# Fitting a helical minibinder to a DnaD domain-containing protein

A surface that mixes charged and oily groups sets a binder two tasks at once. It must cover the nonpolar side chains closely enough to displace water, while giving the neighboring charges either a partner or room to stay wet. The target here, a bacterial DnaD domain-containing protein, posed this problem with a cluster of aspartates beside aromatic and aliphatic patches.

Target sequence: MVAKSIIIPELKRVLKPPFAWINRRFLFNGFLAELSPQENLLYFFLVLVADRDGLSYYNYDKICQLLKLDVDDYVQARNSLIEKKLIALDNCLFQVLTLPEREKQVKLKQVQARSKESDFQAIANIFSKLTQFSGQS

Starting binder, 71 residues long: NNADAVLTPEIRRDLRRFFRQVRRYGKLDGMDVDETIDMGRRIMESQARKHGVSPEILRIFQDELEKFMRQ

Predicted complex (target, then binder):
């Protein structure tokens, strides 16, 4: 039997407004494990800055600066969150949405080869081919 | 010129696919055409850095982005 006890009583957290919250279903329904690190980072940031209706305004370059993301990584992350119905975006207005319902569980959203082309794969493929060297020494 | 040597028909087709993605994503952010071009240039810069693409080639592709977006 392991009892929880407060480790540093004088620093016990006190919740005063303003604060943000995340529904524990984000963990228990598998969203945390399904999202990439960059997707989780963006989601948690948007939750942190959202008002009581889930709304915030941010220009993309400010988000990239604050989160230390390259623009292509940010765009991929935010589009993934939109596709999964975790956020909405319109004219720099972000809305954190109610978590989608998940029956039972466990989505096997596998990381298999995507049948759908990933964001920006076309330009990545072009640039990769253009920079290959034939092995000249 | 150098652009014609780099911009084969296959590369132009793949670039247009990328440009359509940039246009779609700019619209999602509520961007005008200038802002969309800027975002697309920044995405190309990041990809060029990650793959070691020369500034000369990057400029060629960024010029094509601007042409596409201003049609």
């Amino acid at each position: 039997m392991v009892a929880k006890s407060i480790i540093i009583p004088e620093l016990k957290r006190v919740l005063k407004p303003p604060f943000a919250w995340i529904n524990r279903r984000f963990l228990f329904n598998g969203f945390l494990a399904e999202l990439s690190p960059q997707e989780n980072l963006l989601y948690f940031f948007l939750v942190l800055v959202a008002d009581r209706d889930g709304l915030s305004y941010y220009n993309y370059d400010k988000i990239c600066q604050l989160l230390k993301l390259d623009v292509d990584d940010y765009v991929q992350a935010r589009n993934s969150l939109i596709e999964k119905k975790l956020i909405a975006l319109d004219n720099c207005l972000f809305q954190v949405l109610t978590l989608p319902e998940r029956e039972k569980q466990v989505k096997l959203k596998q990381v298999q080869a995507r049948s759908k082309e990933s964001d920006f794969q076309a330009i990545a493929n072009i640039f990769s081919k253009l920079t290959q060297f034939s092995g000249q020494s | 010129n150098n652009a014609d040597a780099v911009l084969t028909p296959e590369i132009r087709r793949d670039l247009r696919r990328f440009f359509r993605q940039v246009r779609r994503y700019g619209k999602l952010d509520g961007m005008d055409v200038d802002e969309t071009i800027d975002m697309g240039r920044r995405i190309m810069e990041s990809q060029a850095r990650k793959h070691g693409v020369s500034p000369e080639i990057l400029r060629i592709f960024q010029d094509e982005l601007e042409k596409f977006m201003r049609q």

A script chose the substitutions, making each mutant from the best design so far, called the parent. All the structures and effects described are predictions from a model, and none has been checked by experiment.

In the starting design, binder helices 2, 3 and 4 gathered around a hydrophobic target helix bearing Ile123, Ile126, Phe127 and Leu130. Helix 3 also met the target's acidic patch of Asp70, Asp72 and Asp73. The end of helix 2 reached target Arg78, and the loop after it rested on target Tyr60.

## The hydrophobic helix and the acidic patch

The first mutant combined D14T, L15F and R42P, and computed binding went down. Binder Asp14 and Leu15 had rested against target Ile126, and binder Arg42 against target Val71, but the mutant could not be placed with confidence. Proline lacks the amide hydrogen that a helix relies on, so disruption of helix 3 was a plausible cause, though it was not tested alone.

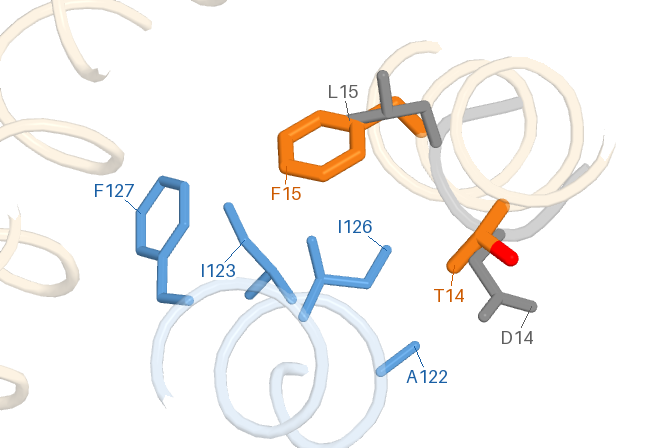
L15F and D14T near target Ala122, Ile123, Ile126 and Phe127, with old side chains in gray, new ones in orange and target residues in blue. The close-ups each come from a single predicted structure, whose polar contacts are dashed; the text follows the consensus of the predictions, so the two can differ.

Computed binding also went down with S46F and Q47M. The binder's Ser46 and Gln47 had both hydrogen-bonded to target Asp72. No reliable pose emerged for the mutant, but neither new side chain could donate such a bond, which may have left the carboxylate poorly satisfied.

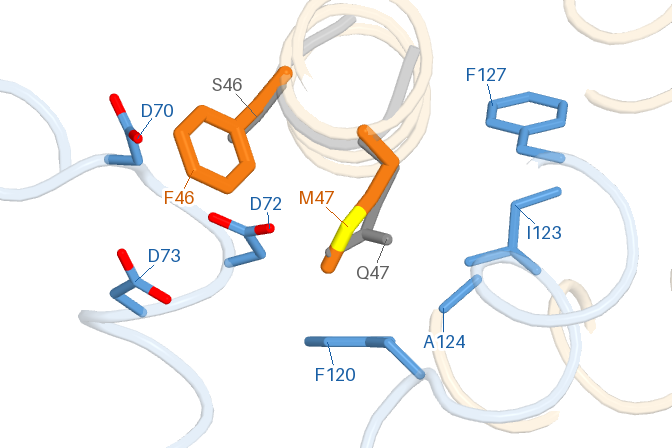
Q47M and S46F, laid onto the parent's pose, near target Asp70, Asp72, Ile123 and Phe127.

Next came Y25K, L28Y and H51M, which together sent computed binding down. Binder Tyr25 had lain against target Val75, Asn79 and Phe120 and hydrogen-bonded to Asp119. Binder Leu28 had only grazed the target, while His51 had covered target Ala124, Phe127 and Ser128. A lysine close to target Arg78 might have been repelled, but with several changes and no trustworthy structure, the cause stayed open.

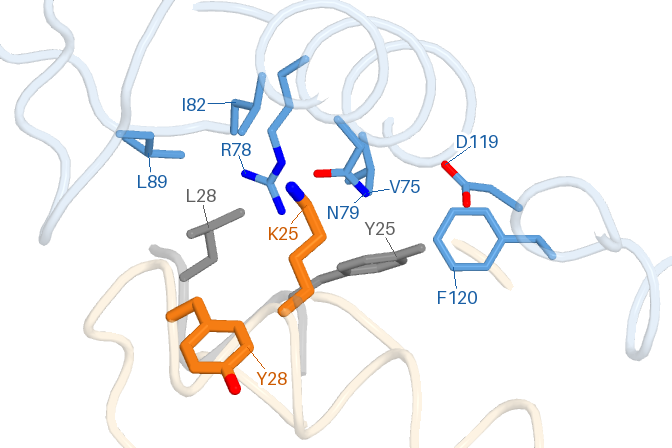
Y25K and L28Y, laid onto the parent's pose, among target Val75, Arg78, Leu89, Asp119 and Phe120.

V53A left computed binding about where it was. The smaller loop residue still touched target Phe127, and binder Ile57 gained contacts with target Phe127 and Leu130, the latter also reached by binder Ile11. These nonpolar side chains may have made up for the lost bulk. The substitution was not kept.

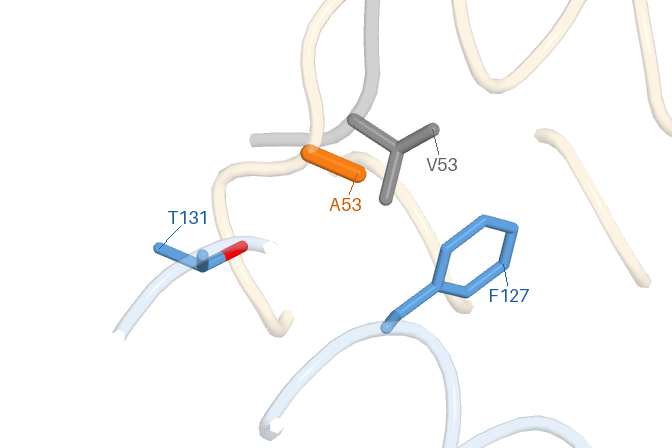
V53A beside target Phe127 and Thr131.

With D14P and K50Y, computed binding went down. Binder Asp14 had touched target Ile126, and binder Lys50 had formed salt bridges with target Asp70, Asp72 and Asp73. The mutant's placement was uncertain, and either a proline in helix 2 or the missing positive charge could have been responsible.

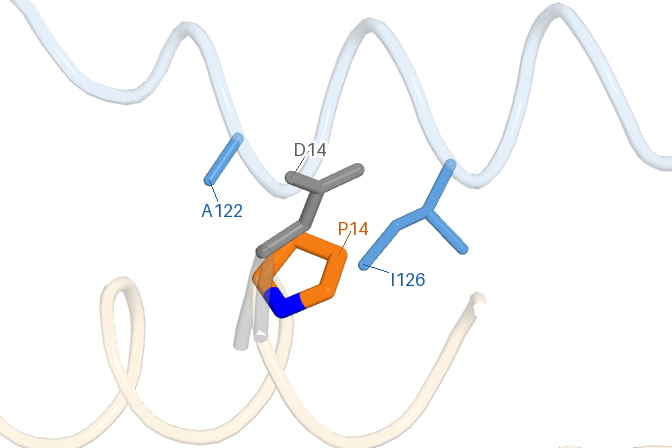
D14P beside target Ala122 and Ile126.

K50M alone brought computed binding down too. Methionine is long and flexible like lysine but cannot form salt bridges with the target's aspartates, and again no dependable pose was found. This single substitution suggested that the charge of binder Lys50 mattered opposite the acidic patch.

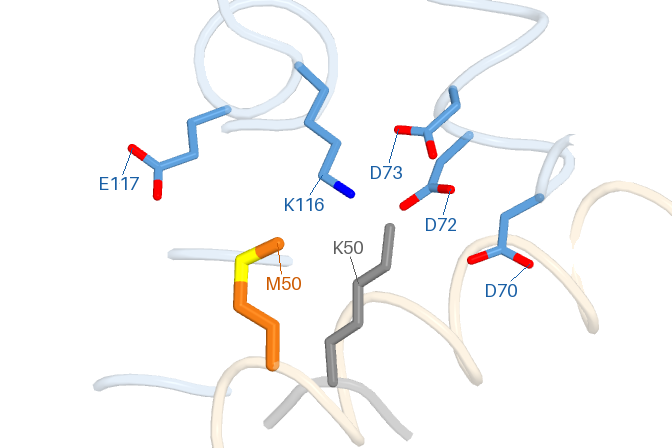
K50M with target Asp70, Asp72, Asp73, Lys116 and Glu117.

Pairing L15F with L28F made little difference to computed binding. Binder Phe15 kept the contact with target Ile126 and added Ile123, while binder Phe28, like the leucine before it, only brushed the area around target Arg78 and Leu89. There seemed to be room for both rings but no net reward, and the starting design remained the parent.

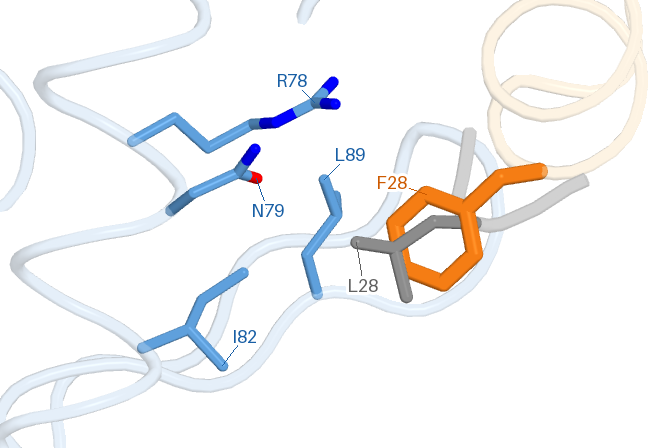
L28F near target Arg78, Asn79, Ile82 and Leu89.

## Target Tyr60 and the polar contacts

On the substitution M31L, computed binding went up sharply. Both methionine and leucine lay against target Tyr60, so the visible differences were elsewhere. Binder Leu28 gained a backbone hydrogen bond with target Cys92, binder Asp29 a hydrogen bond to target Tyr74, and binder Met44 a contact with target Ile123, while binder Tyr25 lost its contact with target Asn79. The branched, less flexible leucine may have seated the loop so that its neighbors lined up better. This mutant became the parent.

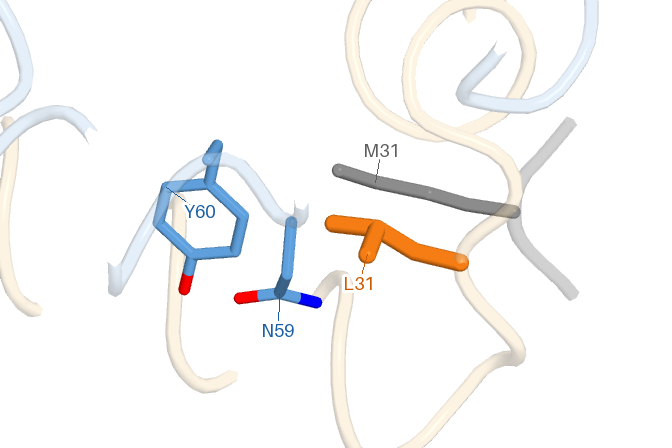
M31L beside target Asn59 and Tyr60.

Computed binding held steady with Q47L. The leucine still touched target Asp72 and Phe127, but lacked the glutamine's hydrogen bond to Asp72 and its contact with Ile123. Binder His51 also lost some packing, while binder Lys50 gained a salt bridge to target Asp70 relative to this parent. The glutamine's hydrogen bond thus looked dispensable with binder Ser46 and Lys50 still present. The parent stayed as it was.

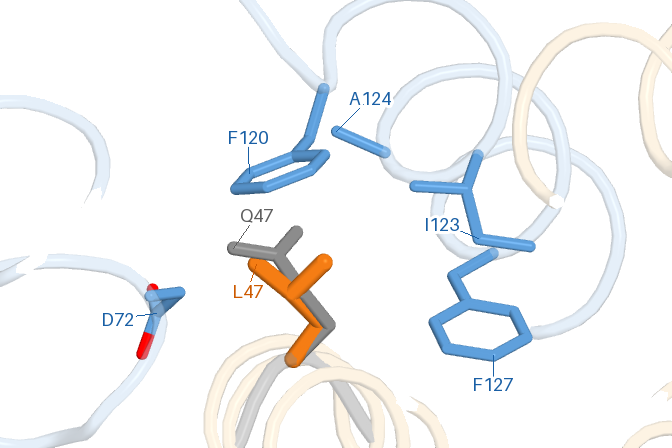
Q47L among target Asp72, Phe120, Ile123, Ala124 and Phe127.

E10D likewise left computed binding essentially unchanged. Binder Glu10 had formed a salt bridge with target Lys129, whereas the shorter aspartate found no lasting partner. The bridge from binder Arg42 to target Asp61 disappeared too. These ion pairs may have been worth little, as is common where water competes for the charges. Glu10 was retained.

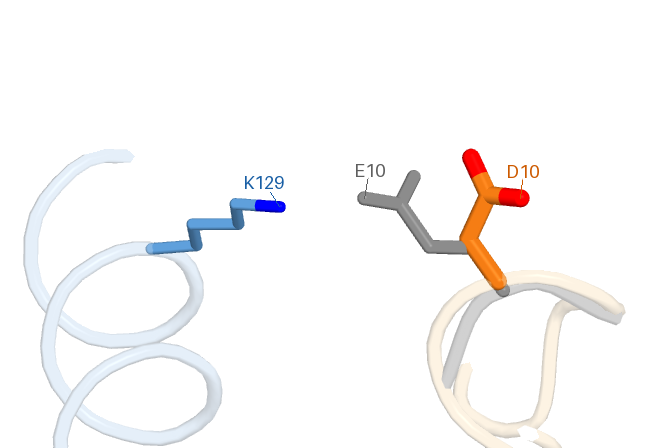
E10D near target Lys129.

When F18V and M39F were made together, computed binding went up. Binder Met39 had touched target Tyr60, and the phenylalanine extended that contact to target Val71 and Val75. At binder position 18, the smaller valine kept target Ile123 and traded Phe120 for Ala122. A broad ring spanning a tyrosine and neighboring valines offered an attractive explanation, although neither substitution was tested alone. Both were carried forward alongside M31L.

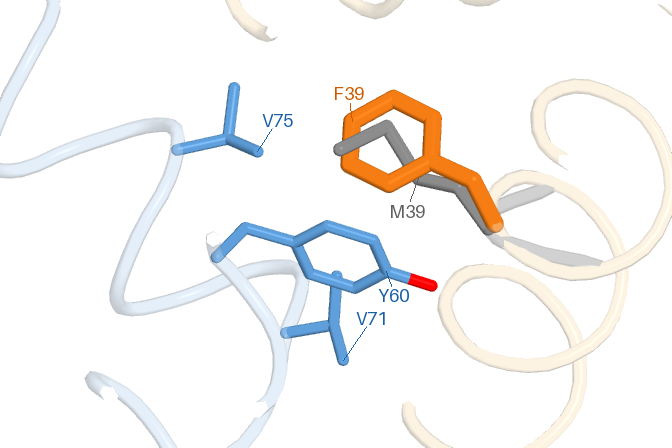
M39F with target Tyr60, Val71 and Val75.

## Around target Arg78 and Phe120

Y25N with D29E produced no clear shift in computed binding. Binder Asn25 preserved the tyrosine's hydrogen bond to target Asp119 and its contact with Phe120, and also bonded to Arg78, but no longer lay against Val75 or Asn79. Binder Glu29 kept the aspartate's links to target Tyr74 and Arg78 and reached Tyr60. Conserving the polar partners probably explained the tolerance. The pair was not adopted.

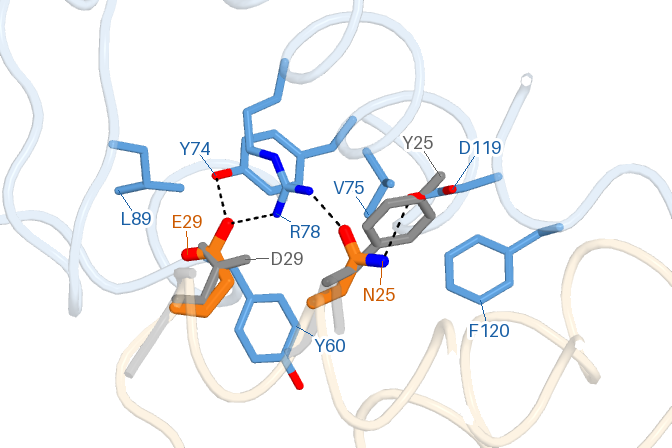
D29E and Y25N among target Tyr60, Tyr74, Arg78, Asp119 and Phe120.

After L28P, M44L and F61V, computed binding stayed roughly level. Binder Pro28 still touched target Arg78 and Leu89 and kept the backbone hydrogen bond with Asn91, though not the one with Cys92. Binder Phe61 had spread along the target's hydrophobic helix, whereas valine reached only Phe127. Closer packing on that helix by binder Leu44 and Ile57 may have compensated. The parent was unchanged.

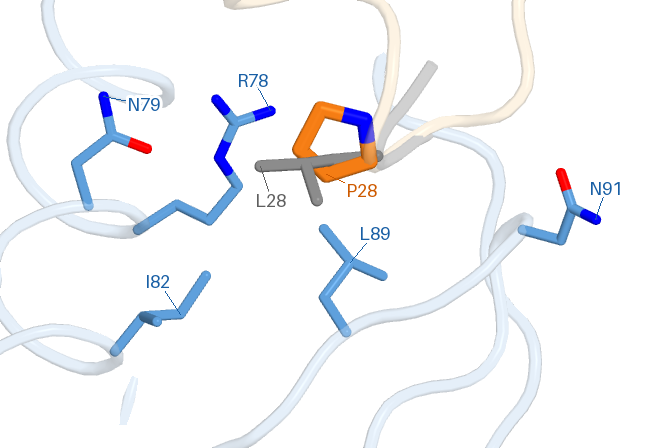
L28P near target Arg78, Asn79, Ile82, Leu89 and Asn91.

The combination of Q21F, Y25F and F39L drove computed binding far down. In the parent, Gln21 had skimmed target Asp119 and Phe120, Tyr25 had hydrogen-bonded to Asp119, and Phe39 had covered the patch around target Tyr60. The mutant had no convincing pose. Removing the tyrosine hydroxyl, adding a ring near a carboxylate and shrinking position 39 could each have contributed.

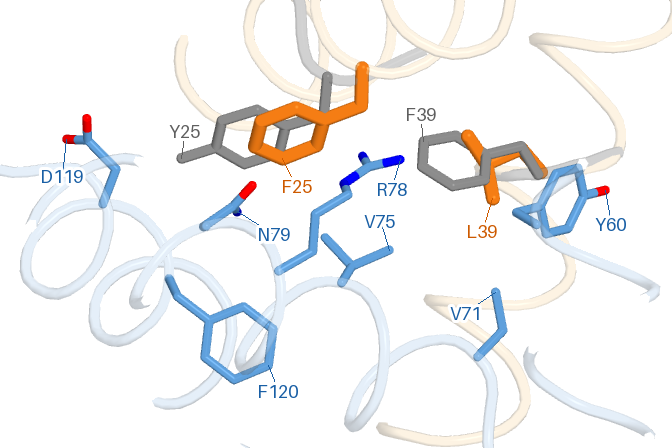
Y25F and F39L with target Tyr60, Val71, Val75, Arg78, Asp119 and Phe120.

## Packing against target Tyr60, Val71 and Phe127

Computed binding went down steeply with L31F and A48Q. Binder position 31 still touched target Tyr60, and position 48 still touched target Phe127. Binder Asp29 lost its hydrogen bond to target Tyr74, hinting that the larger ring had shifted the loop, but binder Gln21 and Gln47 gained packing. The contacts did not account for so large a drop.

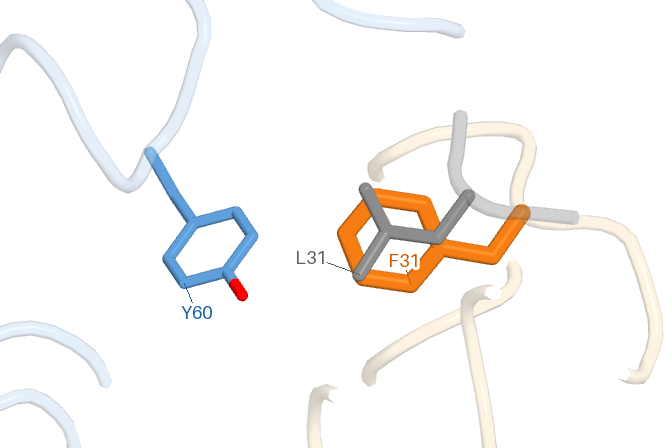
L31F beside target Tyr60.

I43Y and A48F also took computed binding a long way down. Binder Ile43 had been tucked among target Val71, Asp72 and Phe120, with binder Ala48 against target Phe127. Aromatic rings at these sites may have been too bulky to let helix 3 lie close, although no reliable structure was available to show it.

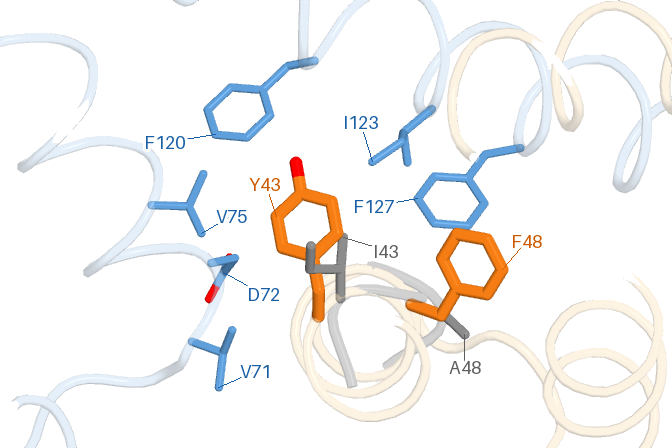
I43Y and A48F near target Val71, Asp72, Phe120, Ile123 and Phe127.

## Binder helix 2 and the adjoining loop

For the mutant carrying A5R, Y25N and G26A, computed binding went up. Binder Asn25 kept the tyrosine's packing against target Val75 and Phe120, its backbone hydrogen bond to Arg78 and its bond to Asp119, while adding side-chain hydrogen bonds to Arg78 and Asn79. Binder Gln21 also settled against target Phe120. Binder positions 5 and 26 had no persistent target contact before or after.

The richer polar network may have helped, and alanine favors a helix more than glycine does, so it may have steadied helix 2. Yet Y25N had brought no gain when paired with D29E, and no single substitution could be credited. All three passed into the new parent.

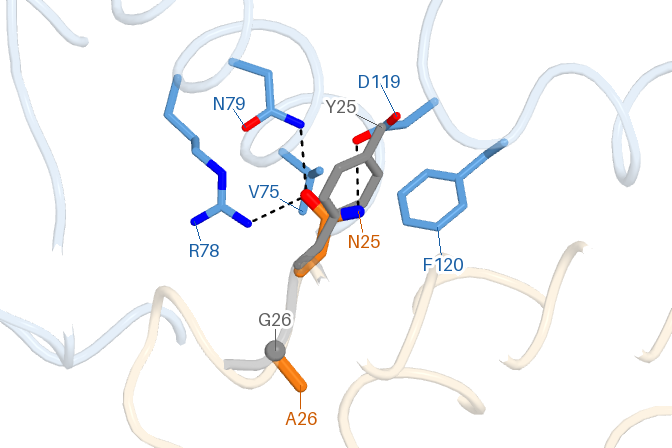
Y25N and G26A near target Val75, Arg78, Asn79, Asp119 and Phe120.

L28I and D38E moved computed binding down. Binder Ile28 still lay against target Arg78 and Leu89, but the leucine's backbone hydrogen bonds with target Asn91 and Cys92 were gone. Binder position 38 hardly reached target Tyr60 in either form. Isoleucine branches right beside the backbone and may have disturbed that pairing, part of which even proline had preserved, though an effect of D38E could not be excluded.

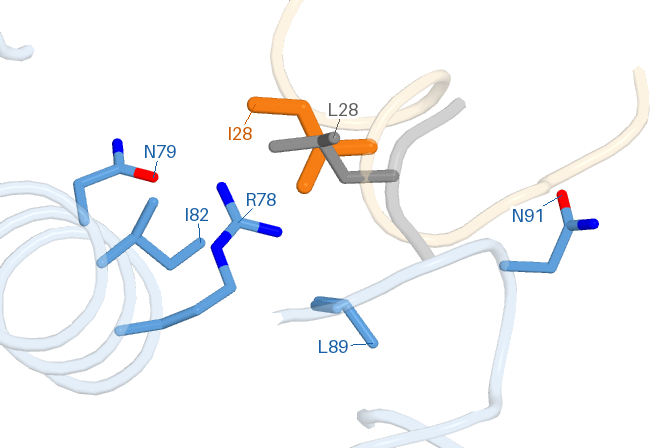
L28I beside target Arg78, Asn79, Ile82, Leu89 and Asn91.

With L28V, L31G and F39S, computed binding went down heavily. The parent's Leu28 had paired with the target backbone at Asn91 and Cys92, and its Leu31 and Phe39 had both covered target Tyr60. The mutant could not be positioned reliably. Glycine and serine probably stripped away that nonpolar cover, and glycine may also have loosened the loop.

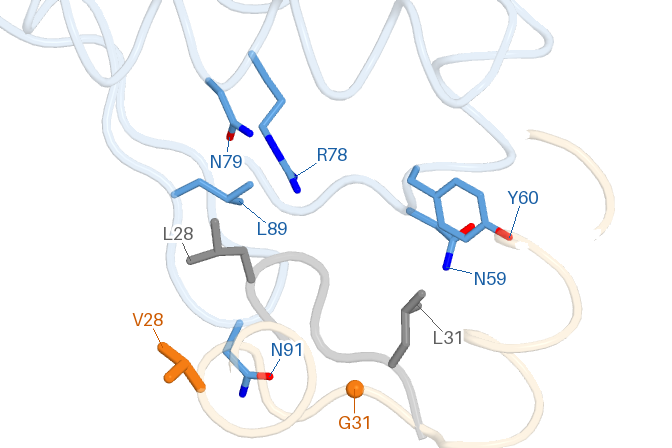
L28V and L31G, laid onto the parent's pose, near target Tyr60, Arg78, Leu89 and Asn91.

## The interface as a whole

The best design carried A5R, F18V, Y25N, G26A, M31L and M39F. Its computed binding was far above that of the starting design, and its interface was predicted with confidence.

Its sequence: NNADRVLTPEIRRDLRRVFRQVRRNAKLDGLDVDETIDFGRRIMESQARKHGVSPEILRIFQDELEKFMRQ

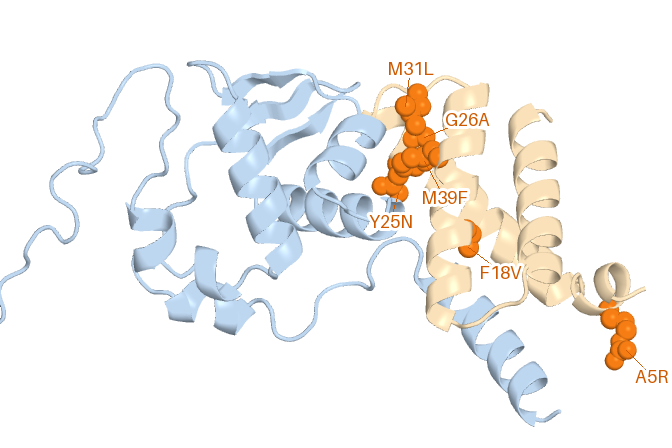
The final complex, with the target in pale blue, the binder in pale orange and side chains that differ from the start as orange spheres.

The predictions favored well-fitted nonpolar cover for target Tyr60. Leucine at binder position 31 had the clearest support, giving a large computed gain on its own. Phenylalanine at 39, introduced together with valine at 18, extended the cover to target Val71 and Val75. Along the target's hydrophobic helix, binder positions 15, 18, 44, 53 and 61 accepted nonpolar side chains of different sizes.

At the polar sites, the predictions favored matching partners. On the binder, that meant a side chain at 25 able to hydrogen-bond to target Asp119, an acid at 29 facing target Arg78 and Tyr74, and lysine at 50 opposite the acidic patch, with serine at 46 nearby. Leucine at 28 allowed backbone pairing with target Asn91 and Cys92.

The predictions argued most directly against removing the charge of binder Lys50. On evidence from combined substitutions, they also discouraged aromatic bulk at binder positions 31, 43, 46 and 48, small residues at 31 and 39, isoleucine or valine at 28, lysine or phenylalanine at 25, and proline at helical positions 14 and 42.